User: The target is a Burkholderiales response regulator with CheY-like receiver, AAA-type ATPase and DNA-binding domains. Its sequence, possibly a single domain, is: MLKRVMLIDDNDADLLYTRIVLERSGAAQEVLAFESARDALAALSARPGPDVDLILLDINMPGMNGFDFLRSYEQLPPAQRGQAVVVMLTSSPDPADRERAASFGSVKDYVVKPLDRDAARALLRLAPP

The starting nanobody is: EVQLVESGGGLVQPGGSLTLSCAASGFTLSNAYPAWYRQAPGKKRELVAGVIEDDLTGYMDSVKGRFTISRDNAKNSVYLQMNSLRAEDTAVYYCAAGYIRGDRLAYWGQGTLVTVSS

Predicted starting complex, target first:
């Protein structure tokens, strides 16, 4: 079970759906949902920070999109990033978006919405040994 | 033709109850993630409750414990039971069908007004 998962997505239905799946599948103990990439970065920059295991990140968001988030996130000090990894959770099946996401060292997987129970349990493989 | 038709809105006193219904036609609701949204005057539309798979439901915090979403796949319908109603629950309530596997569907009903007033 992942201890703490952060969801970043401007779509409230997607946030609710993903929270339900993560909690009811037993994949995540605690879920932190943010409708704004900017607010998520602010939370990650706090001291003490939220100590998340995994970030589920959408691409298409107003203002700061998912790639803008990744660029800023990877500039955070290693202590603020901790052991967290990023998985893209997005409606885009575009290979170009997949390749661009993969260019970020923090990104470990790319999942096209919706997140189902099997995919949620598969995320457990990304927890640190 | 895809349609979602809401019914059951009306005027109710604080502490009262209402049941909203949403009948879907032109698509199979069991292949969708139905939800209820609401929009109060001067506010943005907000998600109230959603259901995924037959038995998994979720609610915004302000309605949790008071509202229950359910669906009847045989009738191609989704429902919202609203109990312990408060003035802040006053809004136009919309039925929506969300994601399905593969393609995202985004269909909305016309809305049904719920007024909670003394």
């Amino acid at each position: 079970m992942l201890k703490r998962v952060m969801l970043i997505d401007d779509n409230d239905a997607d946030l609710l759906y993903t929270r339900i799946v993560l909690e009811r599948s037993g994949a995540a103990q605690e879920v932190l949902a943010f409708e704004s990439a900017r607010d998520a970065l602010a939370a990650l920059s706090a001291r003490p920070g939220p100590d998340v295991d995994l970030i589920l990140l959408d691409i298409n968001m107003p203002g700061m999109n998912g790639f803008d988030f990744l660029r800023s996130y990877e500039q955070l000090p290693p202590a603020q990033r901790g052991q967290a990894v990023v998985v893209m959770l997005t409606s885009s099946p575009d290979p170009a978006d997949r390749e661009r996401a993969a260019s970020f060292g923090s990104v470990k997987d790319y999942v096209v919405k919706p997140l189902d129970r099997d995919a949620a349990r598969a995320l457990l493989r990304l927890a640190p040994p | 033709e895809v349609q979602l038709v809401e019914s059951g809105g009306g005027l109710v006193q604080p502490g009262g109850s209402l049941t909203l219904s949403c009948a879907a036609s032109g698509f199979t609701l069991s292949n969708a993630y139905p939800a209820w949204y609401r929009q109060a005057p001067g506010k943005k539309r907000e998600l109230v409750a959603g259901v995924i798979e037959d038995d998994l439901t979720g609610y915004m915090d302000s309605v949790k414990g008071r509202f229950t979403i359910s669906r009847d796949n045989a009738k191609n319908s989704v429902y919202l039971q609203m109990n312990s109603l408060r003035a802040e629950d006053t809004a136009v309530y919309y039925c929506a069908a969300g994601y399905i596997r593969g393609d995202r569907l985004a269909y909305w009903g016309q809305g049904t007004l719920v007024t909670v007033s003394s």

Where does it sit?

Expert: On a mostly helical surface. Binder Tyr33, Ile52 and Leu56 cover target Tyr17, Ile20, Arg24 and Pro114. Framework Tyr37 and Leu47 meet target Asp12, with Leu47 also reaching target Leu16, while binder Tyr99 lies against target Asp14 and Lys113. Numbering is sequential along each chain, not an antibody scheme. All structures and outcomes here are computed, not measured.

User: What does p.Leu56Asp do in the first round?

Expert: Leu56, in CDR2, rests against target Ile20 and Arg24. Predicted affinity is higher, so this becomes the parent, the design that further edits build on. Asp56 stays against target Arg24 and forms a salt bridge with Arg117, while binder Ile52 gains target Val21. An acid probably suits these arginines.

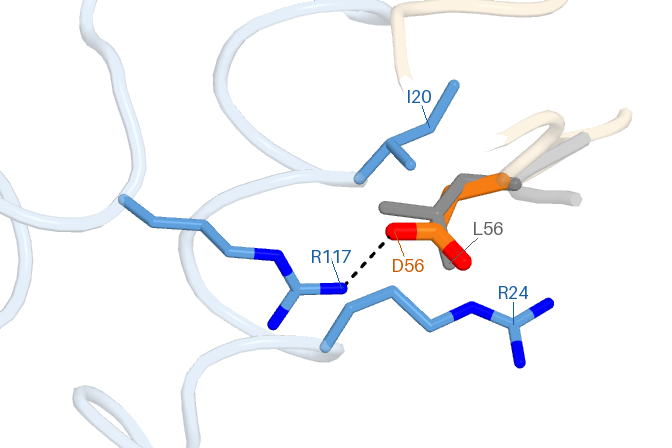
Edit p.Leu56Asp, with the old side chain gray, the new one orange, and target Ile20, Arg24 and Arg117 blue. Throughout, dashed lines are the polar contacts of just the one model drawn; the description keeps to bonds found in a majority of the models.

User: And p.Tyr33Phe + p.Ile52Asn + p.Asp56Glu?

Expert: CDR1 Tyr33 touches target Tyr17 and Pro114, CDR2 Ile52 covers target Tyr17, Ile20 and Val21, and Asp56 meets the arginines. Predicted affinity is lower, and the parent stays. Glu56 keeps the salt bridge, but Phe33 loses target Pro114 and Asn52 only grazes its neighbours. A polar group on that hydrophobic patch may be the cost.

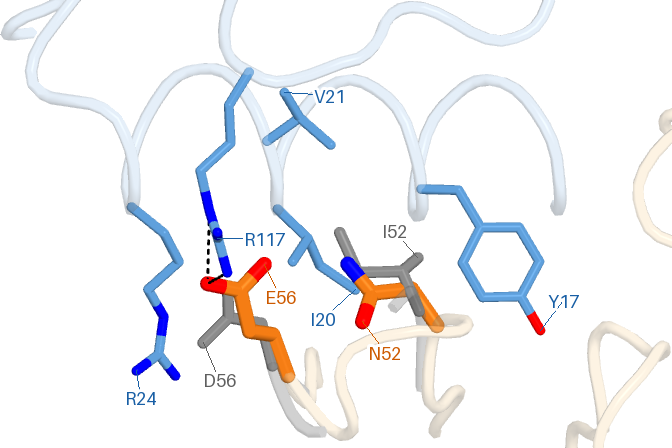
Edits p.Ile52Asn + p.Asp56Glu beside target Tyr17, Ile20, Val21, Arg24 and Arg117.

User: What about p.Ile52Leu alone?

Expert: This replaces the isoleucine on that same patch with its isomer. Predicted affinity is far lower, with no reliable pose. Shape apparently matters here as well as hydrophobicity, since isoleucine branches closer to the backbone.

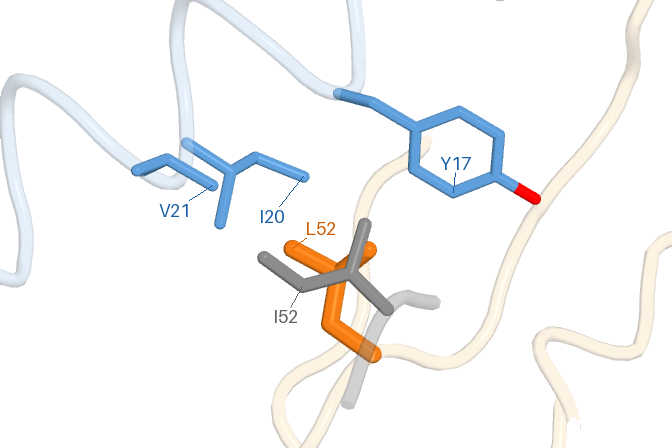
Edit p.Ile52Leu beside target Tyr17, Ile20 and Val21.

User: And p.Ile52Leu + p.Asp56Trp?

Expert: The parent's residues hold the hydrophobic patch and the arginines, respectively. The pair gives lower predicted affinity. Leu52 touches target Tyr17 and Ile20, and Trp56 spreads across target Ile20, Val21, Arg24, Ser25 and Arg117 without a salt bridge. Its broad ring may partly offset the leucine.

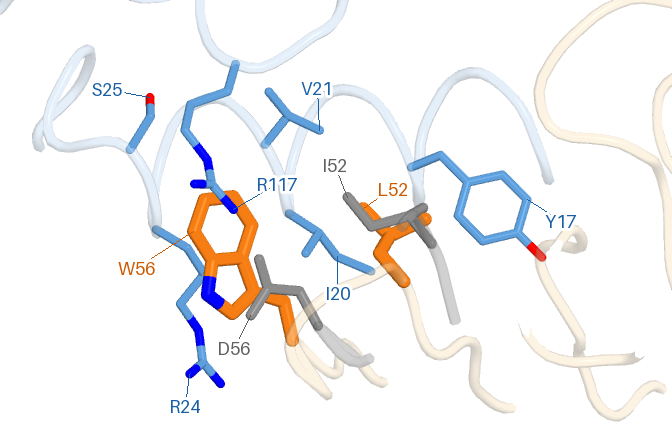
Edits p.Ile52Leu + p.Asp56Trp with target Tyr17, Ile20, Arg24 and Arg117.

User: How does p.Pro34Trp + p.Gly58Phe fare?

Expert: CDR1 Pro34 brushes target Tyr17, and CDR2 Gly58 brushes target Leu16 and Ile20. Modelled affinity is far lower, and the complex is uncertain. There may be no room for one or both rings.

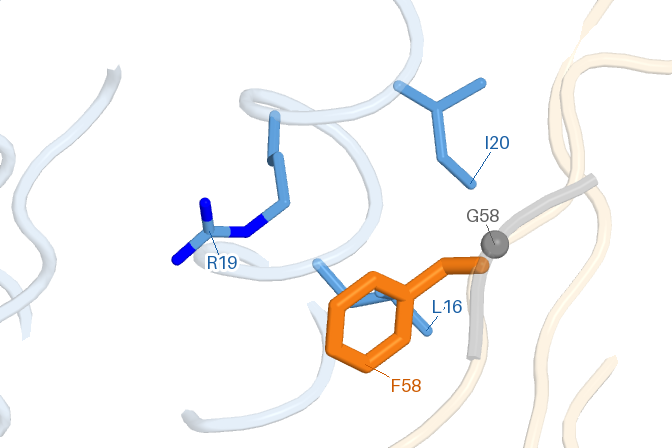
Edit p.Gly58Phe, laid onto the parent's pose, near target Leu16, Arg19 and Ile20.

User: What of p.Tyr59Arg + p.Arg104Ser?

Expert: CDR2 Tyr59 grazes target Leu16, while CDR3 Arg104 hydrogen-bonds to target Ser91. This round yields far lower predicted affinity and no dependable pose. Losing that bond could contribute, but neither edit is isolated.

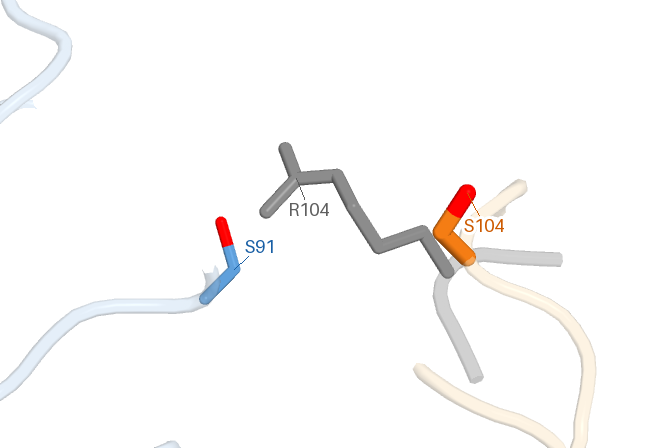
Edit p.Arg104Ser, laid onto the parent's pose, near target Ser91.

User: And p.Gly58Ser + p.Tyr59Phe + p.Arg101Gln?

Expert: Gly58 and Tyr59 lie lightly against target Leu16, and CDR3 Arg101 has no stable partner. Predicted affinity is far lower, and the binder cannot be placed with confidence. Such sparse contacts do not explain the drop.

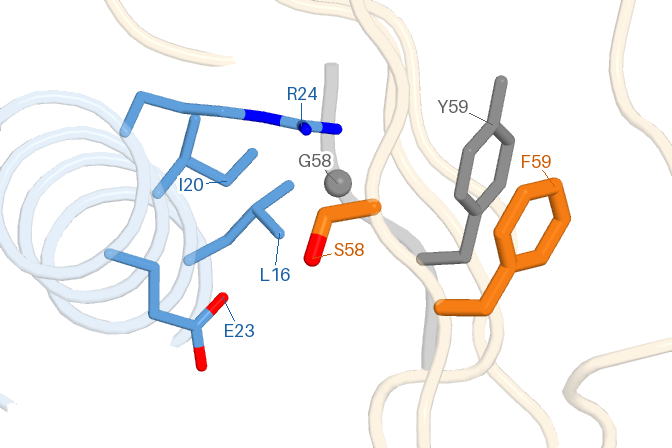
Edits p.Gly58Ser + p.Tyr59Phe near target Leu16, Ile20, Glu23 and Arg24.

User: What happens with p.Tyr33Phe + p.Ile100Val?

Expert: Tyr33 touches target Pro114 and Tyr17, with a backbone hydrogen bond to the latter, while CDR3 Ile100 makes no lasting contact. Predicted affinity comes out higher, and both edits enter the parent. Phe33 now lies on target Ala13, Leu16 and Tyr17, and Val100 on target Tyr17 and Pro114. Binder Arg104 and Leu105 gain target Tyr17 and Ala13, respectively, while binder Ile52 loses target Val21. The loops seem to resettle around the target's tyrosine, though neither edit can take sole credit.

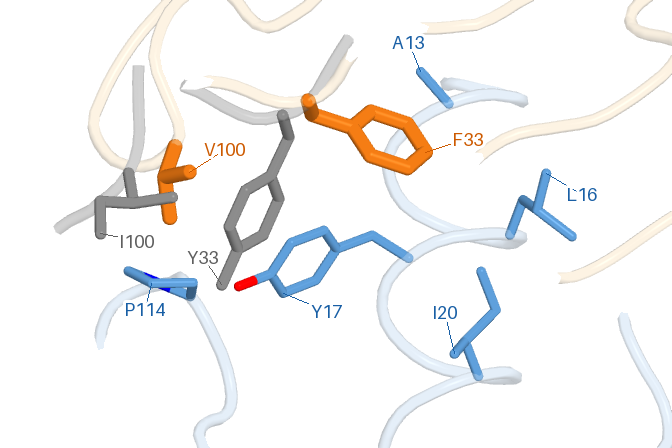
Edits p.Tyr33Phe + p.Ile100Val with target Ala13, Leu16, Tyr17 and Pro114.

User: And p.Pro34Val + p.Asp54Asn + p.Arg101Ala?

Expert: Pro34 now has no regular contact, CDR2 Asp54 grazes target Arg117, and Arg101 leans on target Pro114. With higher predicted affinity, this becomes the parent. Val34 and Asn54 make no consistent contact, but Ala101 and binder Glu53 settle against target Tyr17. That may outweigh the losses: binder Phe33 leaves target Leu16, and binder Arg104 gives up target Tyr17 and a salt bridge to target Asp14.

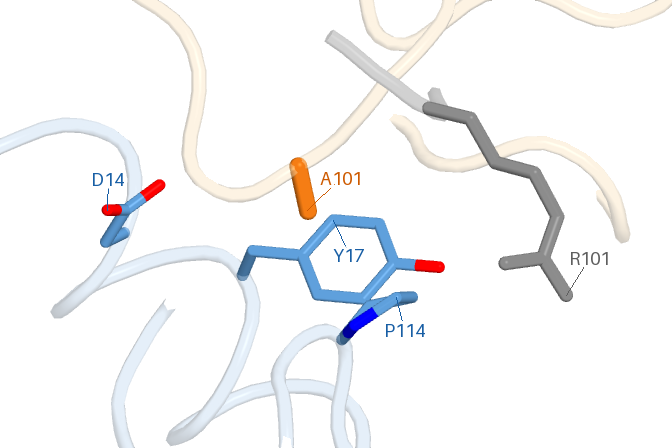
Edit p.Arg101Ala, with the old binder laid onto the new pose, near target Asp14, Tyr17 and Pro114.

User: How about p.Gly50Leu + p.Thr57Tyr?

Expert: In CDR2, Gly50 skims target Leu16 and Ile20, and Thr57 skims target Ile20 and Arg24. Affinity is predicted to be lower. Tyr57 adds little, and although Leu50 reaches target Leu16, Tyr17 and Ile20, binder Phe33 and Leu105 lose target Ala13. The added bulk may prop them away.

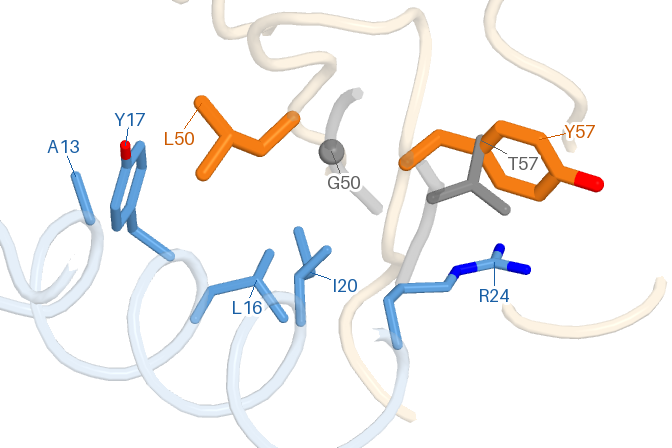
Edits p.Gly50Leu + p.Thr57Tyr with target Ala13, Leu16, Tyr17, Ile20 and Arg24.

User: And p.Phe33Tyr + p.Gly50Val + p.Glu53Thr?

Expert: Phe33 covers target Ala13 and Tyr17, Gly50 skims target Leu16 and Ile20, and CDR2 Glu53 hydrogen-bonds to target Tyr17. The result is far lower predicted affinity. Val50 meets target Leu16, but Tyr33 only brushes target Asn11, Ala13 and Asp14, Thr53 disengages, and binder Leu105 loses target Ala13. A loosened hold on target Tyr17 is a plausible cause.

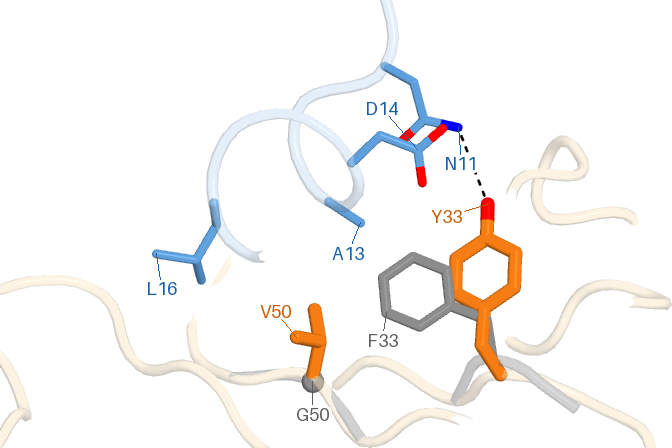
Edits p.Phe33Tyr + p.Gly50Val, with the old binder laid onto the new pose, near target Asn11, Ala13, Asp14 and Leu16.

User: What does p.Gly58Ser + p.Arg104Ser do?

Expert: Gly58 just reaches target Leu16 and Ile20, and Arg104 now only grazes target Asn11. Computed affinity is far lower. Ser58 rests on target Ile20, Ser104 brushes target Asn11 and Asp14, and binder Phe33 regains target Leu16, so the contacts offer no clear explanation.

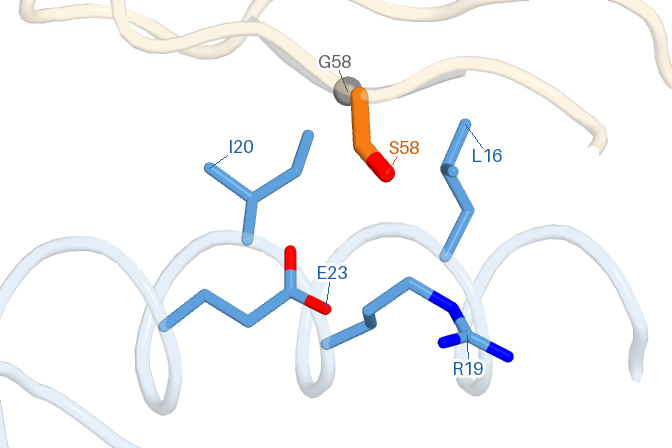
Edit p.Gly58Ser beside target Leu16, Arg19, Ile20 and Glu23.

User: And p.Thr57Ile + p.Gly102Asn?

Expert: Thr57 skims target Ile20 and Arg24, and CDR3 Gly102 makes a backbone hydrogen bond to target Asp14. Predicted affinity is about the same, so the parent stays. Ile57 gains a backbone hydrogen bond to target Arg24 while Asn102 loses the one to target Asp14, perhaps an even trade.

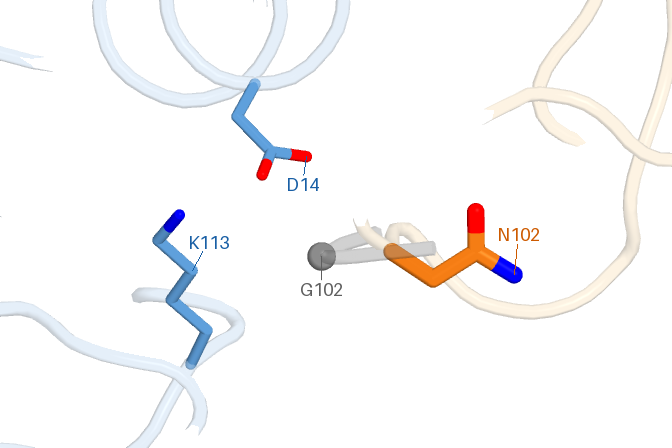
Edit p.Gly102Asn beside target Asp14 and Lys113.

User: What about p.Asp56Glu alone?

Expert: In this parent, Asp56 rests on target Arg24. Predicted affinity hardly moves, and the edit is not kept. Glu56 holds that contact and forms a salt bridge with target Arg117, suggesting that either acid serves and the bridge itself adds little here.

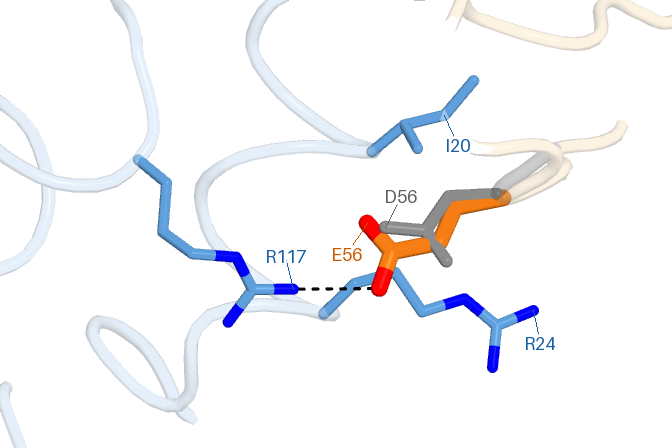
Edit p.Asp56Glu with target Ile20, Arg24 and Arg117.

User: And p.Thr57Val + p.Gly58Val?

Expert: Both old residues lightly touch the surface around target Ile20. Predicted affinity is far lower, without a trustworthy pose. Every round replacing Gly58 shares this large drop, so its smallness or backbone freedom may matter, although it is never edited alone.

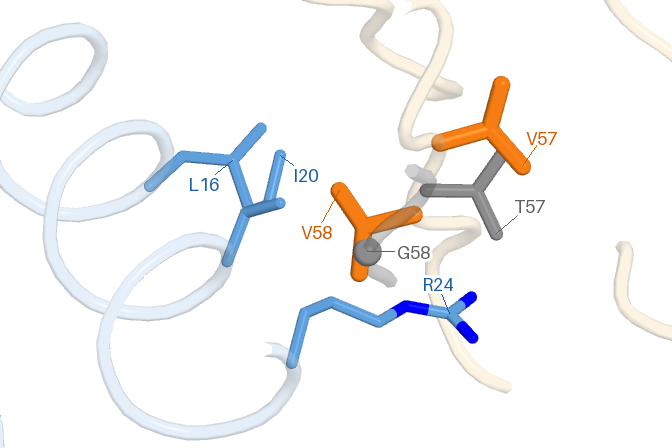
Edits p.Thr57Val + p.Gly58Val near target Leu16, Ile20 and Arg24.

User: How does p.Phe33Ile + p.Ile52Gly fare?

Expert: Phe33 sits on target Ala13 and Tyr17, and Ile52 on target Tyr17 and Ile20. Expected affinity is far lower, and no convincing complex emerges. Removing both the ring and the side chain at 52 probably strips away central hydrophobic packing.

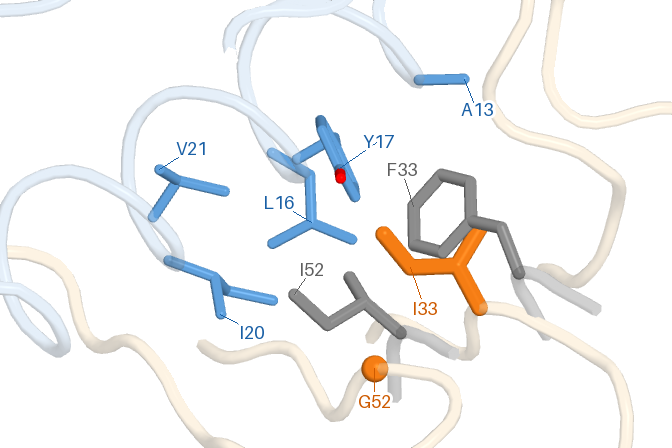
Edits p.Phe33Ile + p.Ile52Gly with target Ala13, Leu16, Tyr17, Ile20 and Val21.

User: Which design is best overall?

Expert: The parent from round nine, carrying p.Tyr33Phe + p.Pro34Val + p.Asp54Asn + p.Leu56Asp + p.Ile100Val + p.Arg101Ala. Its predicted affinity is far higher than the starting design's, and its interface is confidently modelled.

Its sequence is: EVQLVESGGGLVQPGGSLTLSCAASGFTLSNAFVAWYRQAPGKKRELVAGVIENDDTGYMDSVKGRFTISRDNAKNSVYLQMNSLRAEDTAVYYCAAGYVAGDRLAYWGQGTLVTVSS

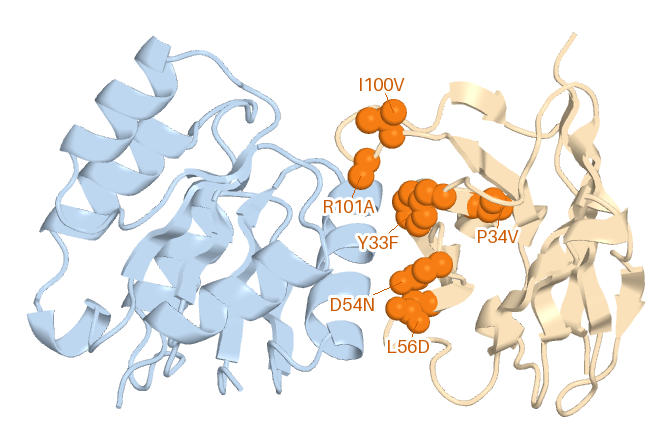
The whole final complex, with the target pale blue, the binder pale orange and side chains that differ from the start as orange spheres.

User: So what does this target want from a binder?

Expert: The predictions favor surrounding target Tyr17 with binder Phe33, Ile52, a hydrogen-bonding Glu53 and a small Ala101. Single edits support isoleucine at 52 and an acid at 56, beside target Arg24; the other preferences rest on combined edits or contacts alone. Binder Tyr37 and the Gly102 backbone hydrogen-bond to target Asp12 and Asp14, respectively, while binder Leu47 and Leu105 provide hydrophobic cover for target Leu16 and Ala13.

The predictions also favor keeping glycine at binder positions 50 and 58. They argue against replacing Ile52, even with leucine, and against bulk that gains local contacts while displacing neighbouring ones.